# Exploring side chains in a minibinder against ribosomal protein uL10

The target is large ribosomal subunit protein uL10 from an Actinomycetota bacterium.

Target sequence: MVRPEKKEAVKTIKDKFSKAKGVIITDYRGLSVKDISDLRAKLRDAGIEYKVYKNTLAKRAVTGESYENVNDYMQGPTAYAFDFENEVEAAKVVNDFAKDQKNLEIKGGIIEGQVVDVNAVKQYALLPSKDELIAKALGSINAPIQQIVTVVAAPVQGLINVLKAKAEQG

Starting binder: SDEGLSPDEREAKRENERIAFAKIRPLVEALKELKRMFEKVGDDDNAERTKKYIEALQGTDDPAEAHLILMKLYPFVQVAAQ

Predicted structure:
Amino acid sequence: MVRPEKKEAVKTIKDKFSKAKGVIITDYRGLSVKDISDLRAKLRDAGIEYKVYKNTLAKRAVTGESYENVNDYMQGPTAYAFDFENEVEAAKVVNDFAKDQKNLEIKGGIIEGQVVDVNAVKQYALLPSKDELIAKALGSINAPIQQIVTVVAAPVQGLINVLKAKAEQG
Amino acid sequence: SDEGLSPDEREAKRENERIAFAKIRPLVEALKELKRMFEKVGDDDNAERTKKYIEALQGTDDPAEAHLILMKLYPFVQVAAQ
């Protein structure tokens, strides 16, 4: 019966995961109180919520969701950067902080509802912001668009071909 | 945005945007096929994610927004292929 706080905590965590556009999962061991305060301030300035949850509560919160396998990253002391407004801003802030603070470890994340590993998080962290693209594109943005379309089209077609072969094996 | 551009620069920008967005159209058709293939193999989560990319690309006339969507699409396809 003491569990009302835990049920409410699980519900709160579940709601945050469902509403977040990006979640970055970190191991904060070895960070000083000052380092964690600095990280939290940088995330707050970006509008990103940074929370520590007990692993049992966080695992319960994602059970039954399409991203349930994110629970593979919920080992040891774990903190979550929740970005409710942008898919990649949390990845950028956390990745930049980790360059200066080697004790902060990125374990993985959820981006647009998809569980991603640390390498994918770092790829998302390298994406320019819309404001950076606008500033960069005052010359010519359309040639980069054509190049990106070309680069993306081949893996899209490759995946279609793999899925067609898979469907035909049934 | 068009701010700070001369009339000639604005016209060149519009022509370049038209050409660039014409290149996006065949990609959108490929994404529609990808969505159907995910549905066919029962991967409803990736079918829904693919649908969101289709809607985002069709719903924008902003080149910076389109550029960002395209850049996110690459890691999405790579992760979905694993």

All structures and outcomes here come from comparing computed models, and none has been measured.

## N16D and A64P

In the binder's first helix, N16 hydrogen-bonds to the backbone of target N142. In its third, A64 grazes target L133 and I134. With N16D and A64P introduced, predicted binding stays about the same.

D16 hydrogen-bonds to target S140 and the I141 backbone, while P64 sits more firmly against L133 and I134. The new contacts bring no net gain, so the starting design stays.

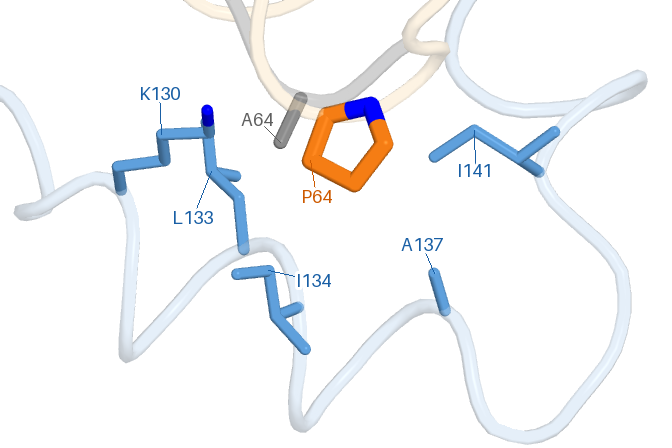
A64P near target L133 and I134, with the old side chain in gray, the new one in orange and target residues in blue. Each close-up shows one of several predicted models, with close polar atoms joined by dashes; some don't hold up in repeat predictions, and the text doesn't count them.

## A30M and P75I

The binder's A30, in helix 1, only brushes target V156 and I160, and its P75, in helix 3, rests on target Y124. The variant combining A30M and P75I is predicted to be strongly affinity-enhancing.

M30 reaches target A153, V156 and Q157, while I75 keeps Y124 and adds Q123 and L127. Both probably bury more hydrophobic surface, and removing a proline may steady the helix, though neither change can be credited alone. This becomes the best design so far.

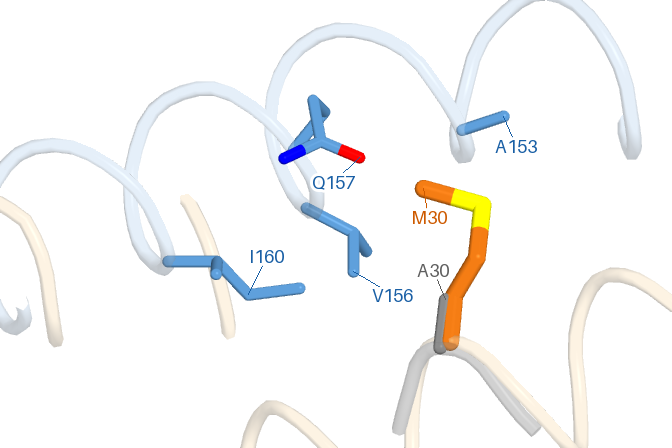
A30M beside target A153, V156, Q157 and I160.

## L27Y and V77I

Binder L27, in helix 1, touches target V149, V152 and A153. Across the same target helix, V77 of binder helix 3 meets P155, V156 and L159. Following L27Y and V77I, the modelled complex is much less stable.

Y27 adds target V156, I77 keeps the same partners, and binder M30 loses target Q157. Extra bulk may crowd a close fit, but either change could be responsible. Both are dropped.

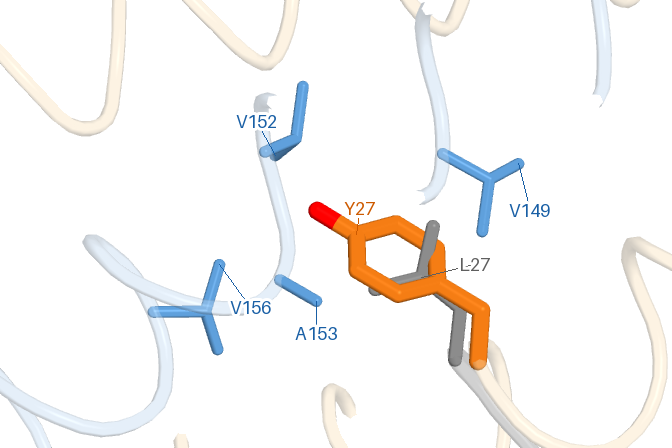
L27Y among target V149, V152, A153 and V156.

## V79I

Near the end of binder helix 3, V79 lies against Q114 and V116 on a target strand. V79I probably impairs binding, according to the model.

I79 trades V116 for target A120, and binder R49 loses a hydrogen bond to the backbone of target E112. The longer side chain seems to shift this edge of the interface, so valine stays.

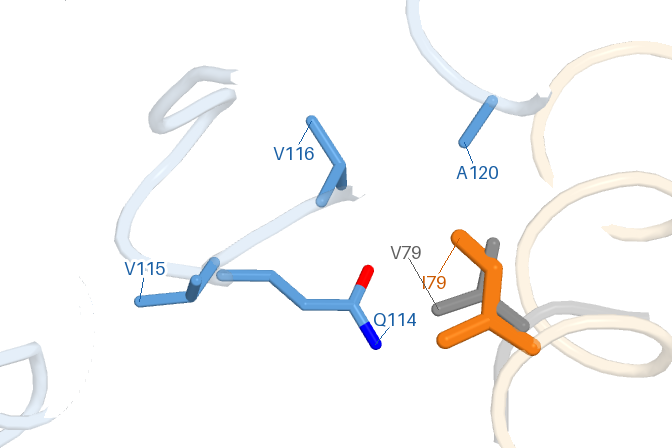
V79I next to target Q114, V116 and A120.

## E17Q

E17, in binder helix 1, makes only glancing contact with target N142. With E17Q, the binder's predicted hold is essentially unchanged.

Q17 finds no lasting partner, suggesting that the charge here matters little. The change is not kept.

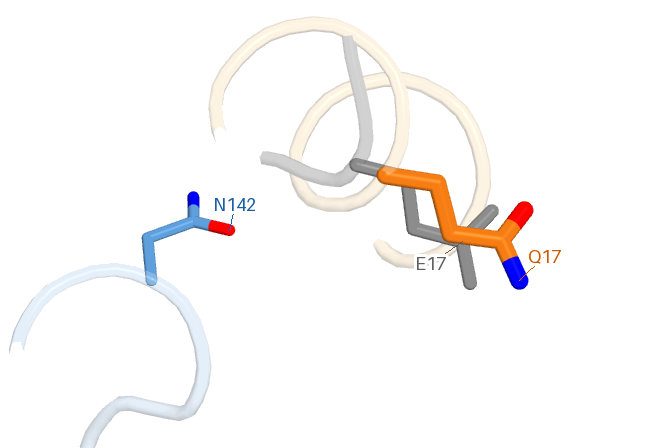
E17Q near target N142.

## A20F

A20, also in binder helix 1, faces target N142 and I145. Following A20F, predicted affinity increases relative to the best design so far.

The ring spreads over target I145, Q146 and V149, likely covering hydrophobic surface that alanine cannot reach. Binder E9 and N16 now engage target I141, and binder I19 meets Q146, although binder L27, H67 and L70 each give up some contact. A20F is carried forward alongside A30M and P75I.

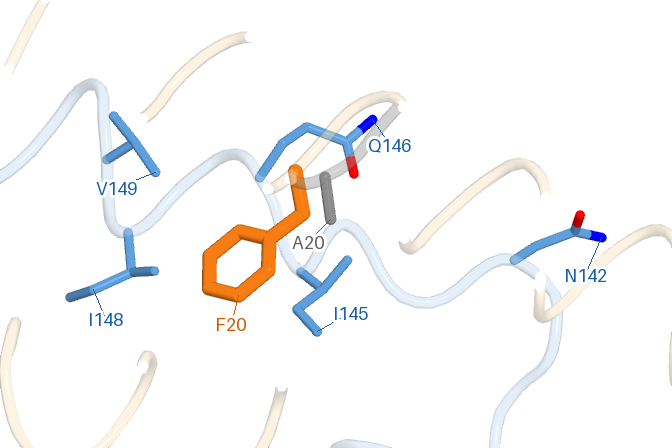
A20F alongside target I145, Q146 and V149.

## A56K

A56, in binder helix 2, has no consistent contact with the target. If A56K is introduced, binding is expected to stay about the same.

K56 forms a salt bridge with target E112, but binder N16 and R49 lose hydrogen bonds to the backbones of target I141 and E112, respectively. These effects may cancel, and salt bridges near water often contribute little. Alanine stays.

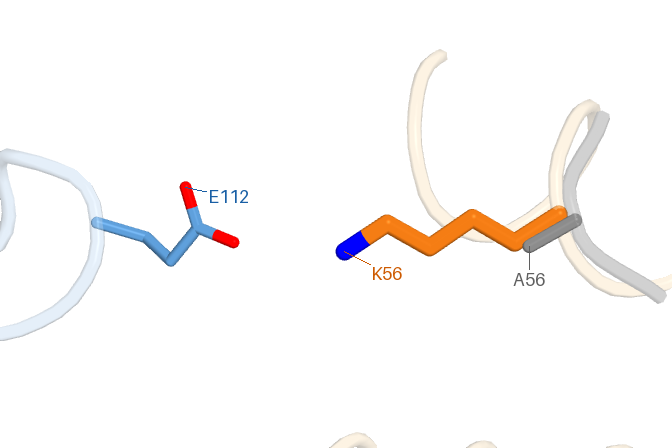
A56K and target E112.

## L27A

In the best design so far, binder L27 contacts target V149 and A153. The L27A variant is predicted to be affinity-lowering.

A27 scarcely reaches V149. Some contacts appear elsewhere, but those that binder E9, N16 and I19 gained with A20F disappear. Leucine probably fills space that alanine leaves empty, and it is retained.

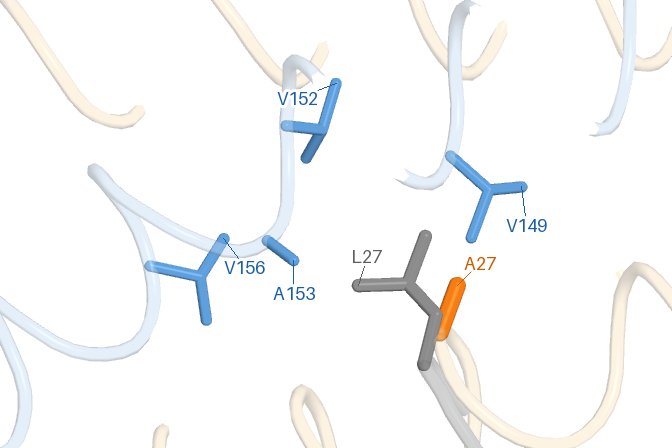
L27A facing target V149 and A153.

## Y74L

Y74, in binder helix 3, covers target V151, V152 and P155. Following Y74L, the modelled complex is about equally stable.

L74 touches only V152, which binder L27 also regains. The ring's wider coverage appears dispensable, but leucine offers no advantage and is not adopted.

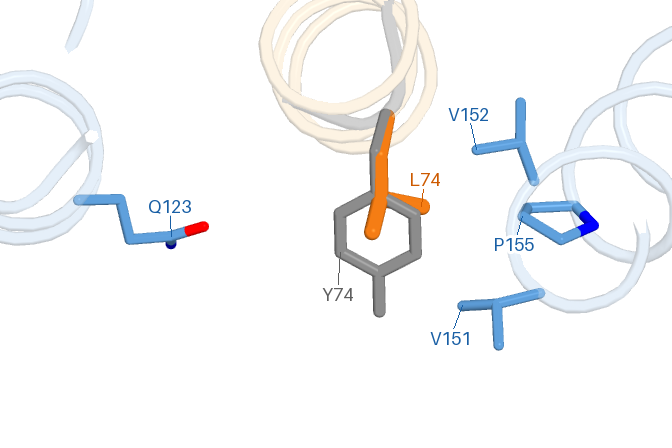
Y74L beside target V151, V152 and P155.

## L31Y

L31, in binder helix 1, leans on target V156. The prediction is that L31Y severely impairs binding.

Y31 still touches V156, and a few contacts even appear elsewhere, so the contacts do not explain the drop. One possibility is that the large, polar-tipped ring fits poorly between the helices. The change is rejected.

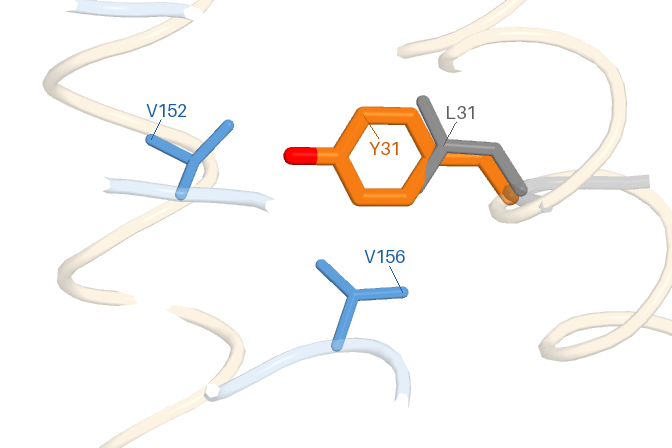
L31Y near target V152 and V156.

## F38M

Further along binder helix 1, F38 rests against target L159 and L163. With F38M, the predicted hold on the target is much the same.

M38 only skims both leucines, suggesting that close contact from this position is not essential. With nothing gained, phenylalanine stays.

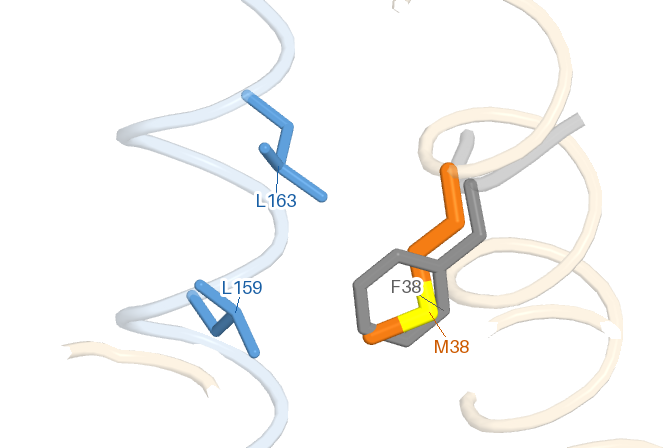
F38M opposite target L159 and L163.

## L31G

This variant replaces binder L31, the neighbor of target V156, with glycine. Following L31G, predicted affinity is maintained at about the level of the best design so far.

G31 makes no steady contact, while binder L27 picks up target V152. Taken with L31Y, this suggests that leucine contributes little here and that excess bulk is the greater risk. The change is not carried forward.

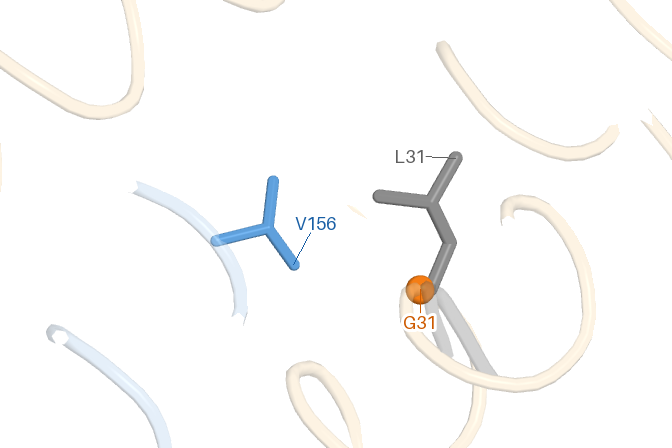
L31G near target V156.

## H67M and Q78R

In binder helix 3, H67 touches target L133 and I148, and Q78 just brushes target P155. If H67M and Q78R are introduced, modelled binding stays about the same.

M67 adds target I145, while R78 has no stable partner. Methionine looks suited to this hydrophobic patch, but its own effect cannot be separated from the arginine's. Neither is kept.

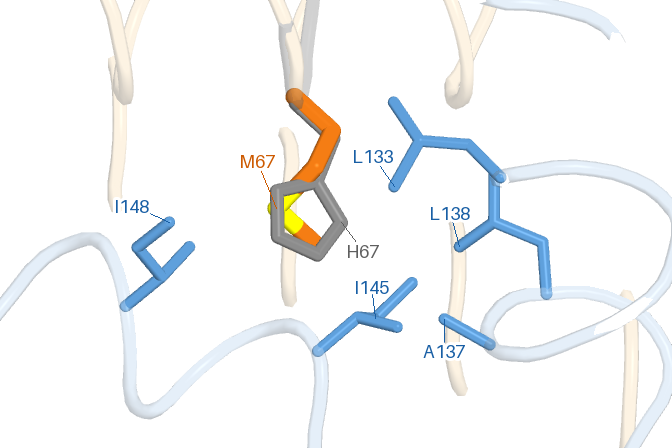
H67M among target L133, I145 and I148.

## P63F

P63, at the start of binder helix 3, contacts target L138. The P63F variant is predicted to be affinity-preserving.

F63 meets target A137 and I145 instead, apparently exchanging one hydrophobic contact for another of similar value. Proline stays.

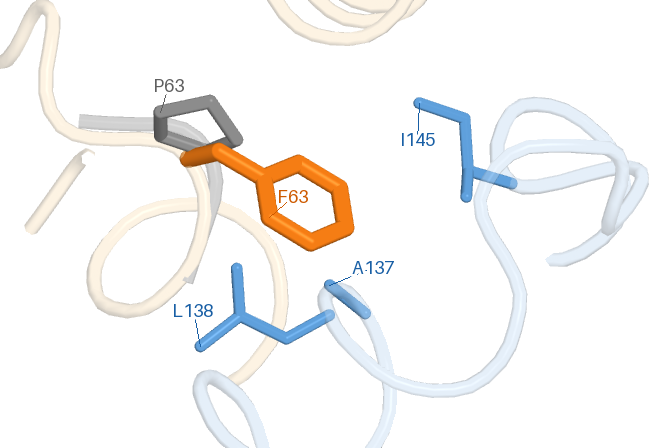
P63F beside target A137, L138 and I145.

## L70V

L70, in binder helix 3, sits against target I148. Following L70V, the computed complex is about as stable as before.

V70 keeps I148 and adds target V152. Binder I24 gains target V149, while binder L27 loses target A153. The neighbors seem to adjust around the smaller side chain with no net benefit, so leucine stays.

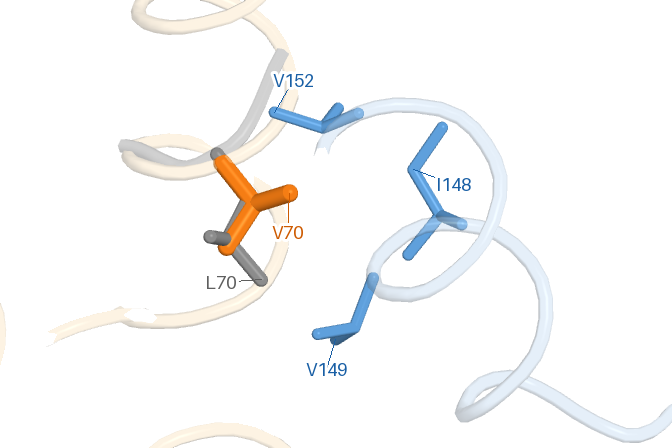
L70V next to target I148, V149 and V152.

## I75F

Binder I75, in helix 3, nestles against target Q123, Y124 and L127. In the model, I75F greatly impairs binding.

F75 loses L127, and binder V79 loses target V116. A broad, flat ring probably cannot settle where isoleucine does, and may push this part of the helix away. Isoleucine is retained.

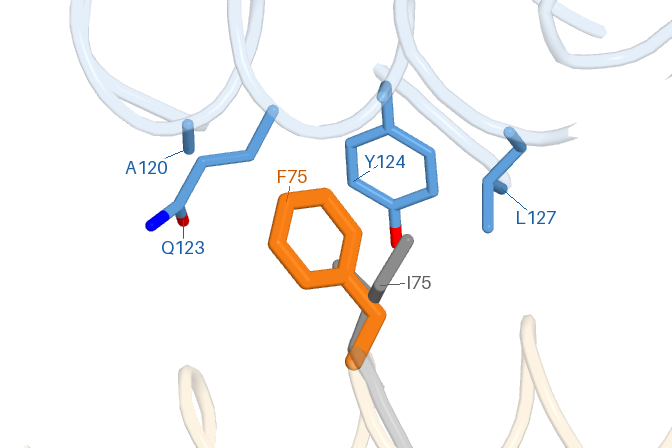
I75F against target Q123, Y124 and L127.

## The best design

The best design overall carries A20F, A30M and P75I. Its interface is confidently modelled, and it is predicted to bind far better than the starting design.

Final binder: SDEGLSPDEREAKRENERIFFAKIRPLVEMLKELKRMFEKVGDDDNAERTKKYIEALQGTDDPAEAHLILMKLYIFVQVAAQ

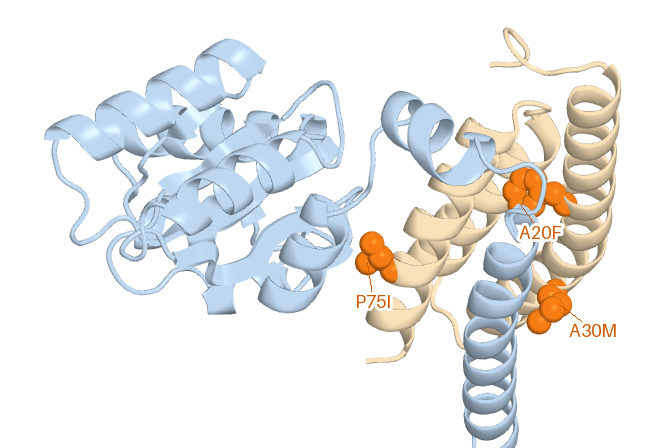
The final complex, with the target in pale blue, the binder in pale orange and the side chains changed by A20F, A30M and P75I as orange spheres.

## What this target wants

The predictions favor hydrophobic coverage of the target's helical stretch from I145 to L163, supplied by binder helices 1 and 3. On the binder, that means phenylalanine at 20 over target I145 and V149, and a medium-sized leucine at 27 against V149 and A153. They also favor methionine at 30, near target V156, together with isoleucine at 75, against target Y124 and L127, though these were introduced only as a pair. Valine suits binder position 79, beside the target strand.

The models argue against tyrosine at binder position 31, phenylalanine at 75, isoleucine at 79, alanine at 27, and the L27Y and V77I combination. Binder positions 38, 63, 70 and 74 accept the other hydrophobic residues tried, and added polar contacts around the edge bring no predicted gain. A larger side chain seems to pay only where there is uncovered surface and room to reach it.